Fitting a helical minibinder to a dirigent protein

A surface that mixes exposed aromatic rings with charged loops poses two chemical problems at once. A binder must cover the nonpolar groups, and it must also offer partners to the polar groups from which it strips water. The target here, a dirigent protein from the plant order Lamiales, presents such a surface to a minibinder of 64 residues. All structures and binding outcomes described are computational predictions, and none comes from an assay.

Target sequence: MSNATNQSPKAVENWMENLKQSKPKVTKLHFYYHNSRNPEMNLSAVQVASAPVFSAQPPYFGVLTITDDPLTAGPEISSKRVGYAQGFYATSSLEEVSMLMGVTFVFTDGECNGSTLAVLGRNPIEERYRELPIVGGTGVFRLARGIVTLQTYFFNFTMALAIVEMNVVALHY

Starting binder sequence: MRPRTREEIKAFVEAFYDENHKAAEDDVDLMYPMIKALKKSGYTANERFKAMFILSDVIEEKEQ

Structure prediction before any mutation:
């Protein structure tokens, strides 16, 4: 276990050498992602770039937002914190309300503490159910691939709040 | 085709709310069918996103 979290060059090399004897495994996770651009409501995200030609009107094409969004076990922000989704999303479609979303899930509890899953993909927020690929991971999730599914749990666009239920299926070693 | 005004979008959203809110379990169950109806009626991404904001306001107004 400890060698899977040791990030020195030698420990990584040793882990890779032992990979031939490792069997793949699937880890399933379930949590709620909380995005707020509202200073009065657990602020966790900030818009940092825009394109004046496009960004003054919905769908705000070209707006880039940086996030450090809490991940919790239940839908309430006060429920057990399991990590953070750190990264960005950018409005990336002229014809759809859709975002390129790039986040690292950083886990802060249990045996996964300090391990990460990397997610990069299209998030079409006009769809109730959507999926993004897991493109990698660190720590216990080295070489992970997989799927995260997103289902909107709560929204208020005027207050700039959203809660998204997420289910992770990660294939790793 | 000319852009729909905020008043035209609001009228659609209010009518949709009045027809569907009793059957909806929560606001999410109302929003996604509204988006589908807006797409079917030819609303643009600009207009559909405006409708999402307007729906949040309509819910607050009607459920006071």

The binder uses its second and third helices. On helix 2, V28 and M31 lie against target F155, while D29 and Y32 meet the target loop running from I125 to R128. On helix 3, R48 faces target E95 and E126, and F49, M52 and F53 gather around target F157. Each mutant is made from the best design so far and compared with it, and only improvements are carried forward.

As a variant of the starting design, Y32H is predicted to be about an equally effective binder. The tyrosine hydrogen bonds to target T152 and to the backbone of target I125. Histidine gives up both bonds, makes one to the backbone of target E126, and still lies along target E126, E127 and R128. The original bonds appear to be replaceable, but without a gain Y32 stays.

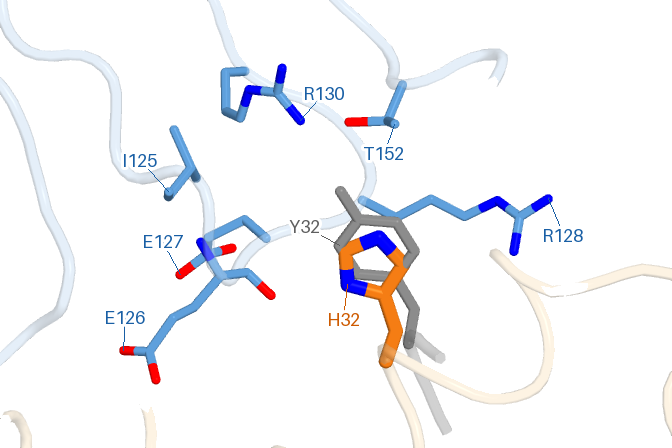
Y32H beside target I125 to R128 and T152, with the old side chain in gray, the new one in orange and target residues in blue. These views use one predicted model apiece and draw its polar contacts as dashes; some don't hold up in repeat predictions, and the text doesn't count them.

For mutant R48K, predicted affinity is down. Lysine preserves the salt bridge to target E126 but loses the hydrogen bond to the backbone of target E95, and binder F49 parts from target F157. The broad guanidinium group of arginine probably serves several partners more easily than a single amino group can. R48 is retained.

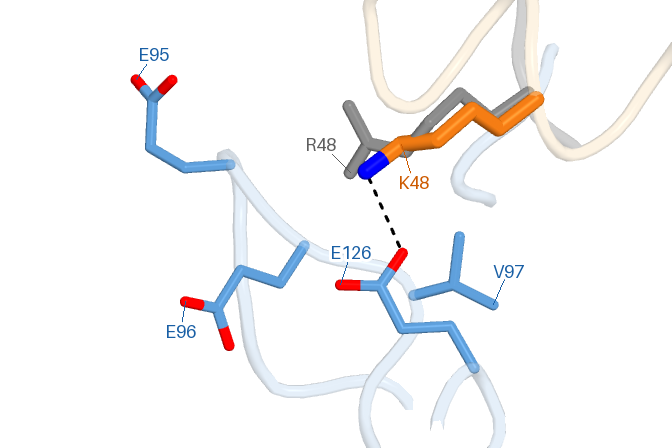
R48K with target E95, E96, V97 and E126.

The computed result for M31Y/N46D is essentially unaltered binding. Tyrosine touches target F155 and F157, as methionine does. On helix 3, aspartate lacks the amide donor of asparagine and loses the hydrogen bond to the backbone of target P58, resting against target P58, P59 and Y60. The replacements may each be neutral or may offset one another, and neither is kept.

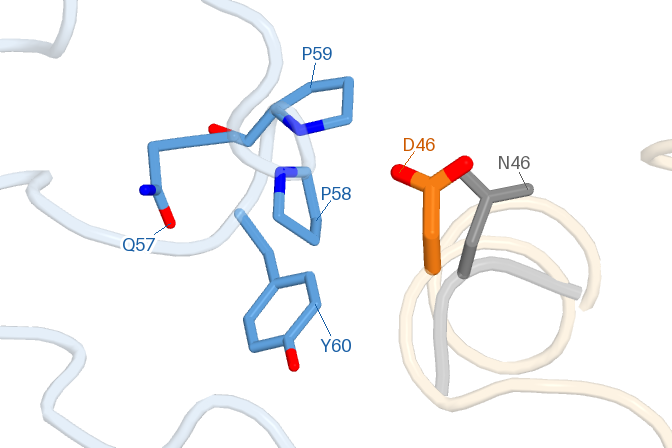
N46D beside the target loop from Q57 to Y60.

Against the target, the F49Q/M52E variant is predicted to perform far worse than the best design so far, and it cannot be placed reliably on the site. Binder F49 normally sits among target P58, P59, Y60, V97 and F157, and binder M52 touches target E126 and F157. Polar side chains would cover this largely nonpolar patch poorly, and the new glutamate could repel target E126. The share due to each replacement is unknown.

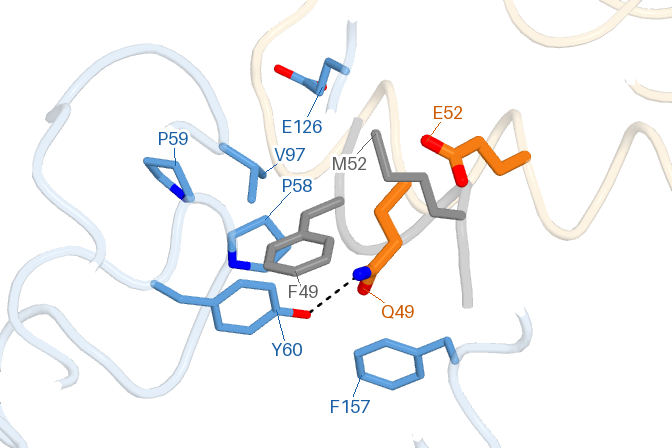
F49Q/M52E with target P58, P59, Y60, V97, E126 and F157.

When you put Y32F into the binder, predicted affinity holds. Phenylalanine lacks the hydroxyl and makes neither of the tyrosine's hydrogen bonds, yet it still covers target E126 to R128 and T152. Together with the histidine mutant, this suggests that packing matters more here than hydrogen bonding. The starting design stands.

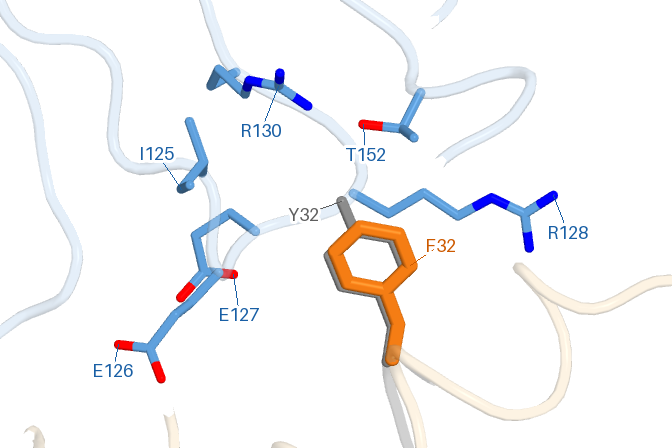
Y32F with target I125 to R128, R130 and T152.

As a variant of the best design so far, Y32K is predicted to be a far weaker binder. No trustworthy bound arrangement emerges, so the lysine's contacts are unknown. One plausible explanation is that it removes a packing surface while bringing positive charge close to target R128 and R130. It is discarded.

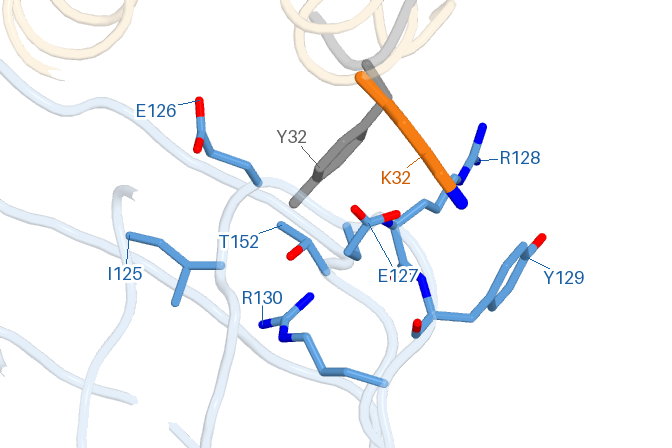
Y32K laid onto the earlier design's pose, with target I125 to R130 and T152.

For mutant N46V, predicted affinity is about level. Valine cannot make the asparagine's hydrogen bond to the backbone of target P58 and leans on target Y60 instead. Either the bond contributes little or the new nonpolar contact compensates for it. N46 remains.

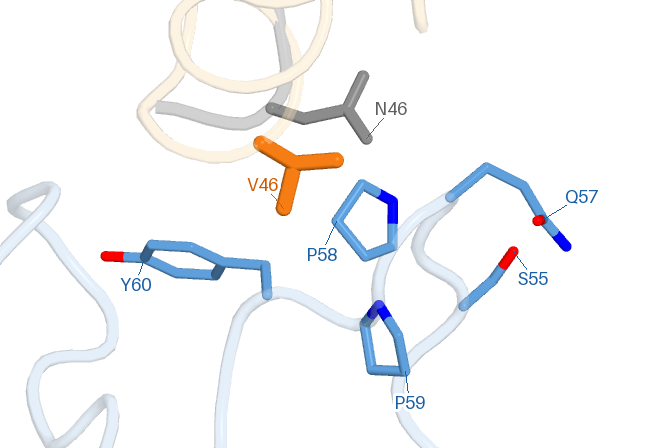
N46V with target S55 and Q57 to Y60.

Tighter binding is computed for F49Y. The tyrosine stays against target Y60 and V97, although it loses the phenylalanine's contacts with target P58, P59 and F157, and binder A45 now reaches target Y60. These contacts do not readily explain the gain, though a ring with a polar tip may suit the edge of a loop. F49Y is carried forward.

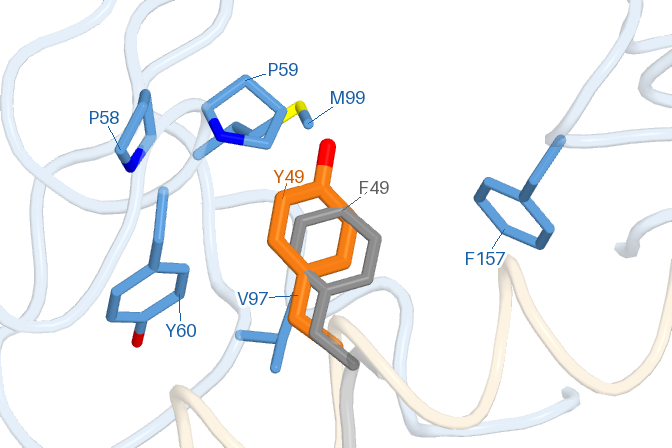
F49Y among target P58, P59, Y60, V97, M99 and F157.

Against the target, the M31L variant is expected to perform better than the best design so far. Leucine meets the same two rings as methionine, target F155 and F157. Elsewhere, binder Y32 gains a hydrogen bond to target R130, and binder N46 gains one to the backbone of target P58. Leucine has fewer rotatable bonds, so it may fit the rings at a smaller cost in flexibility. The design now carries M31L/F49Y.

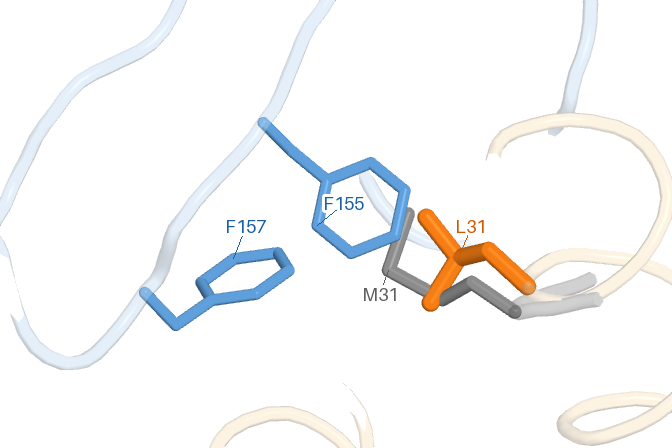
M31L against target F155 and F157.

When you put R48K into this binder, predicted affinity falls steeply. Arginine now forms salt bridges with both target E96 and E126, besides bonding to the backbone of target E95. Lysine keeps the latter two interactions and touches target V97, but misses target E96. The lost partner differs between the two lysine mutants, yet both suggest that charge alone cannot substitute for the reach and shape of arginine. R48 stays.

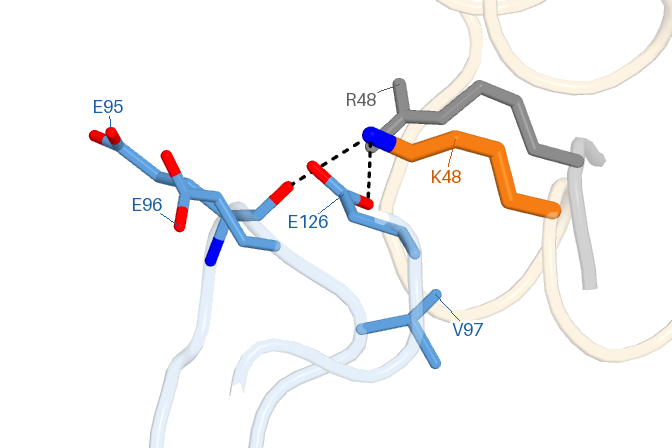
R48K beside target E95 to V97 and E126.

As a variant of the best design so far, E60D is predicted to bind about equally well. The glutamate, near the end of helix 3, only grazes target N156, whereas the shorter aspartate hydrogen bonds to it. A bond at the rim of an interface competes with water, which may be why this one brings no clear benefit. The replacement is not kept.

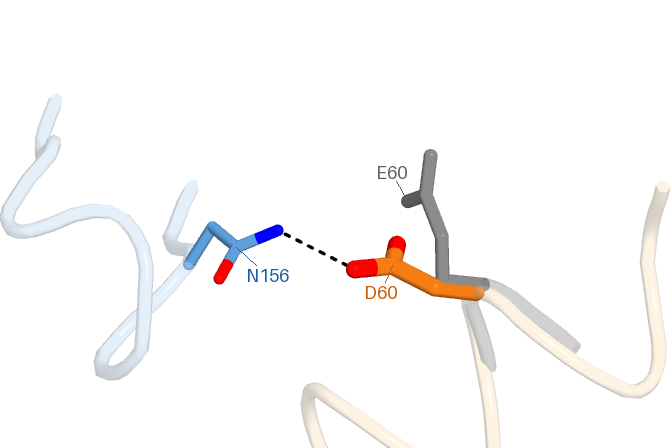
E60D beside target N156.

For mutant P33Q/F53L, predicted affinity is up. Neither proline nor glutamine at binder position 33 makes a lasting target contact, but removing a proline could steady helix 2. Leucine at position 53 keeps the packing against target F157 and the backbone hydrogen bond to target T158, while binder D26 and V28 newly engage target R128. Either replacement, or both, could be responsible. Both join M31L/F49Y in the best design so far.

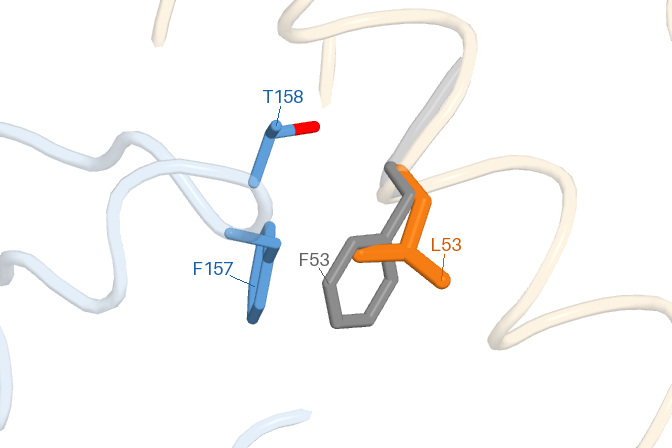
F53L with target F157 and T158.

The computed result for Y32L is little change in binding. Leucine touches only target E127 and R128, giving up the tyrosine's hydrogen bonds, and the salt bridge from binder D26 to target R128 also disappears. An aromatic ring thus seems unnecessary here, provided an uncharged side chain lies against the loop. Y32 is retained.

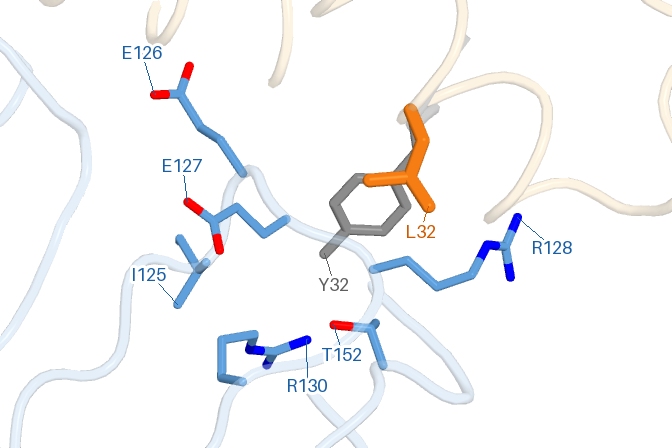
Y32L with target I125 to R128, R130 and T152.

Against the target, the V28M/S56D variant is predicted to perform far worse than the best design so far. Methionine keeps the valine's contacts with target T152 and F155 but loses target R128 and Y153. Serine touches target N156 and hydrogen bonds to the backbone of target F157, whereas aspartate finds no stable partner. Binder D29 also loses its salt bridge to target R128. With both helices disturbed, the loss cannot be assigned to one replacement, and both are dropped.

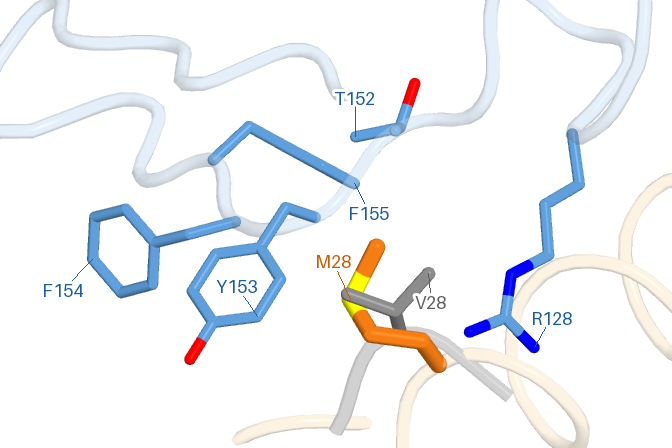
V28M with target R128 and T152 to F155.

When you put D27V into the binder, predicted affinity falls sharply, and the modelled complex is too uncertain to interpret. The aspartate only brushes target F155, so its contacts do not explain the result. Aspartate often stabilizes the beginning of a helix, and a β-branched valine might disturb the start of helix 2. D27 stays.

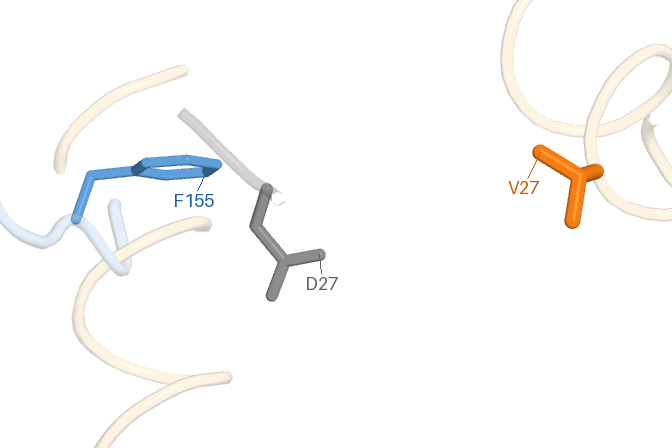
D27V laid onto the earlier design's pose, beside target F155.

As a variant of the best design so far, Y32W/I35V is predicted to be a weaker binder. Tryptophan spreads along target I125 to R128 but loses the tyrosine's hydrogen bonds and its contact with target T152. Valine, like isoleucine, touches target E126. Binder D26 and V28 release target R128, which gains binder E25 as a partner. The larger ring, the smaller aliphatic group or both may fit less well, and neither is kept.

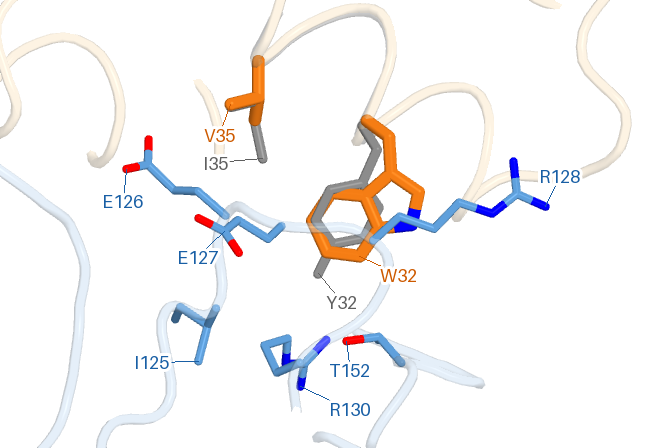
Y32W/I35V with target I125 to R128, R130 and T152.

For mutant R48H, predicted affinity is far down. Histidine hydrogen bonds to target E126, but the salt bridges to target E96 and E126 are gone, as is the bond to the backbone of target E95. A short, mostly neutral side chain is probably unable to span these acidic loops. R48 is again retained.

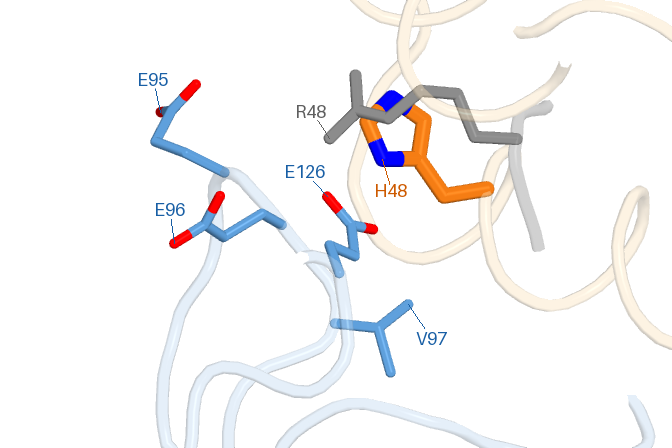
R48H with target E95, E96, V97 and E126.

Much weaker binding is computed for V28Y. Tyrosine lies against target F154 and F155 and bonds to the latter's backbone, but abandons target R128, T152 and Y153. Binder D29, L31 and Y32 lose the same contacts as in the mutant containing V28M, which suggests that extra bulk here displaces helix 2. V28 stays.

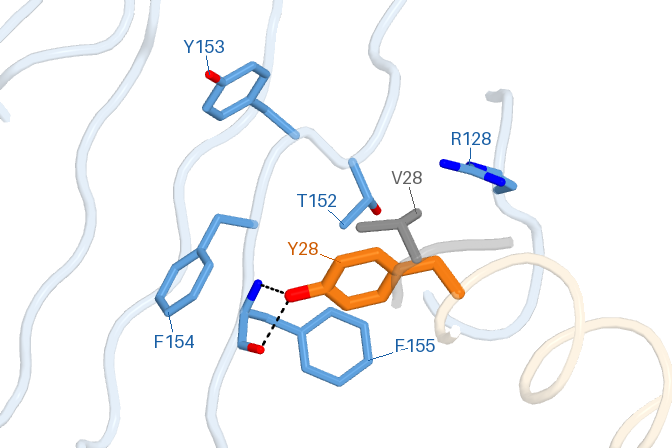
V28Y with target R128 and T152 to F155.

Against the target, the L31F variant is expected to perform far worse than the best design so far. Phenylalanine still touches target F155 and F157, but binder D29 loses target R128 and binder I59 loses target F155. Every side chain tried at position 31 reaches the same rings, so shape probably decides the result. The earlier tyrosine was tolerated, but it came with N46D and was compared with methionine in a different background. L31 is kept.

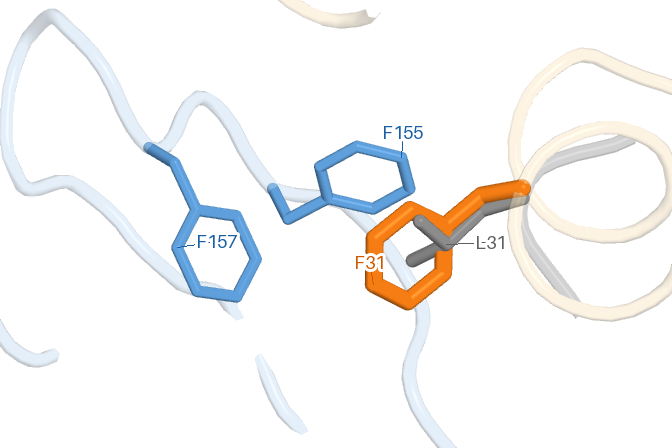
L31F against target F155 and F157.

The best design overall is M31L/P33Q/F49Y/F53L. It is predicted to bind far better than the starting design, and its interface is modelled with confidence.

Final binder sequence: MRPRTREEIKAFVEAFYDENHKAAEDDVDLLYQMIKALKKSGYTANERYKAMLILSDVIEEKEQ

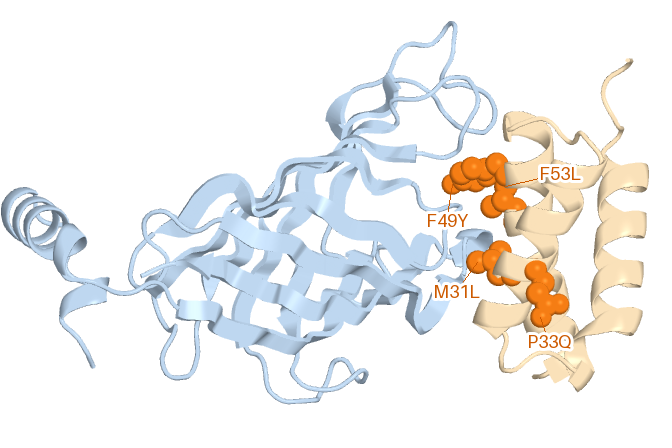
The final complex, with the target in pale blue, the binder in pale orange and the side chains of M31L/P33Q/F49Y/F53L as orange spheres.

For this target, the predictions favor compact nonpolar side chains around target F155 and F157: valine at binder position 28, leucine at 31 and, tested only together with glutamine at 33, leucine at 53. They prefer tyrosine at 49 against target Y60 and V97, with binder M52 alongside. Arginine is favored at 48, where it links target E95, E96 and E126. Around this core, binder D26 and D29 pair with target R128, and binder S56 and D57 hydrogen bond to target F157 and T158. Binder position 32 accepts several uncharged side chains of moderate size, and positions 46 and 60 tolerate the replacements tried.

The predictions argue against bulk at binder position 28, phenylalanine in place of leucine at 31, lysine at 32, and lysine or histidine at 48. They also disfavor making 49 and 52 polar together, and exchanging D27 for valine, even though that aspartate scarcely meets the target.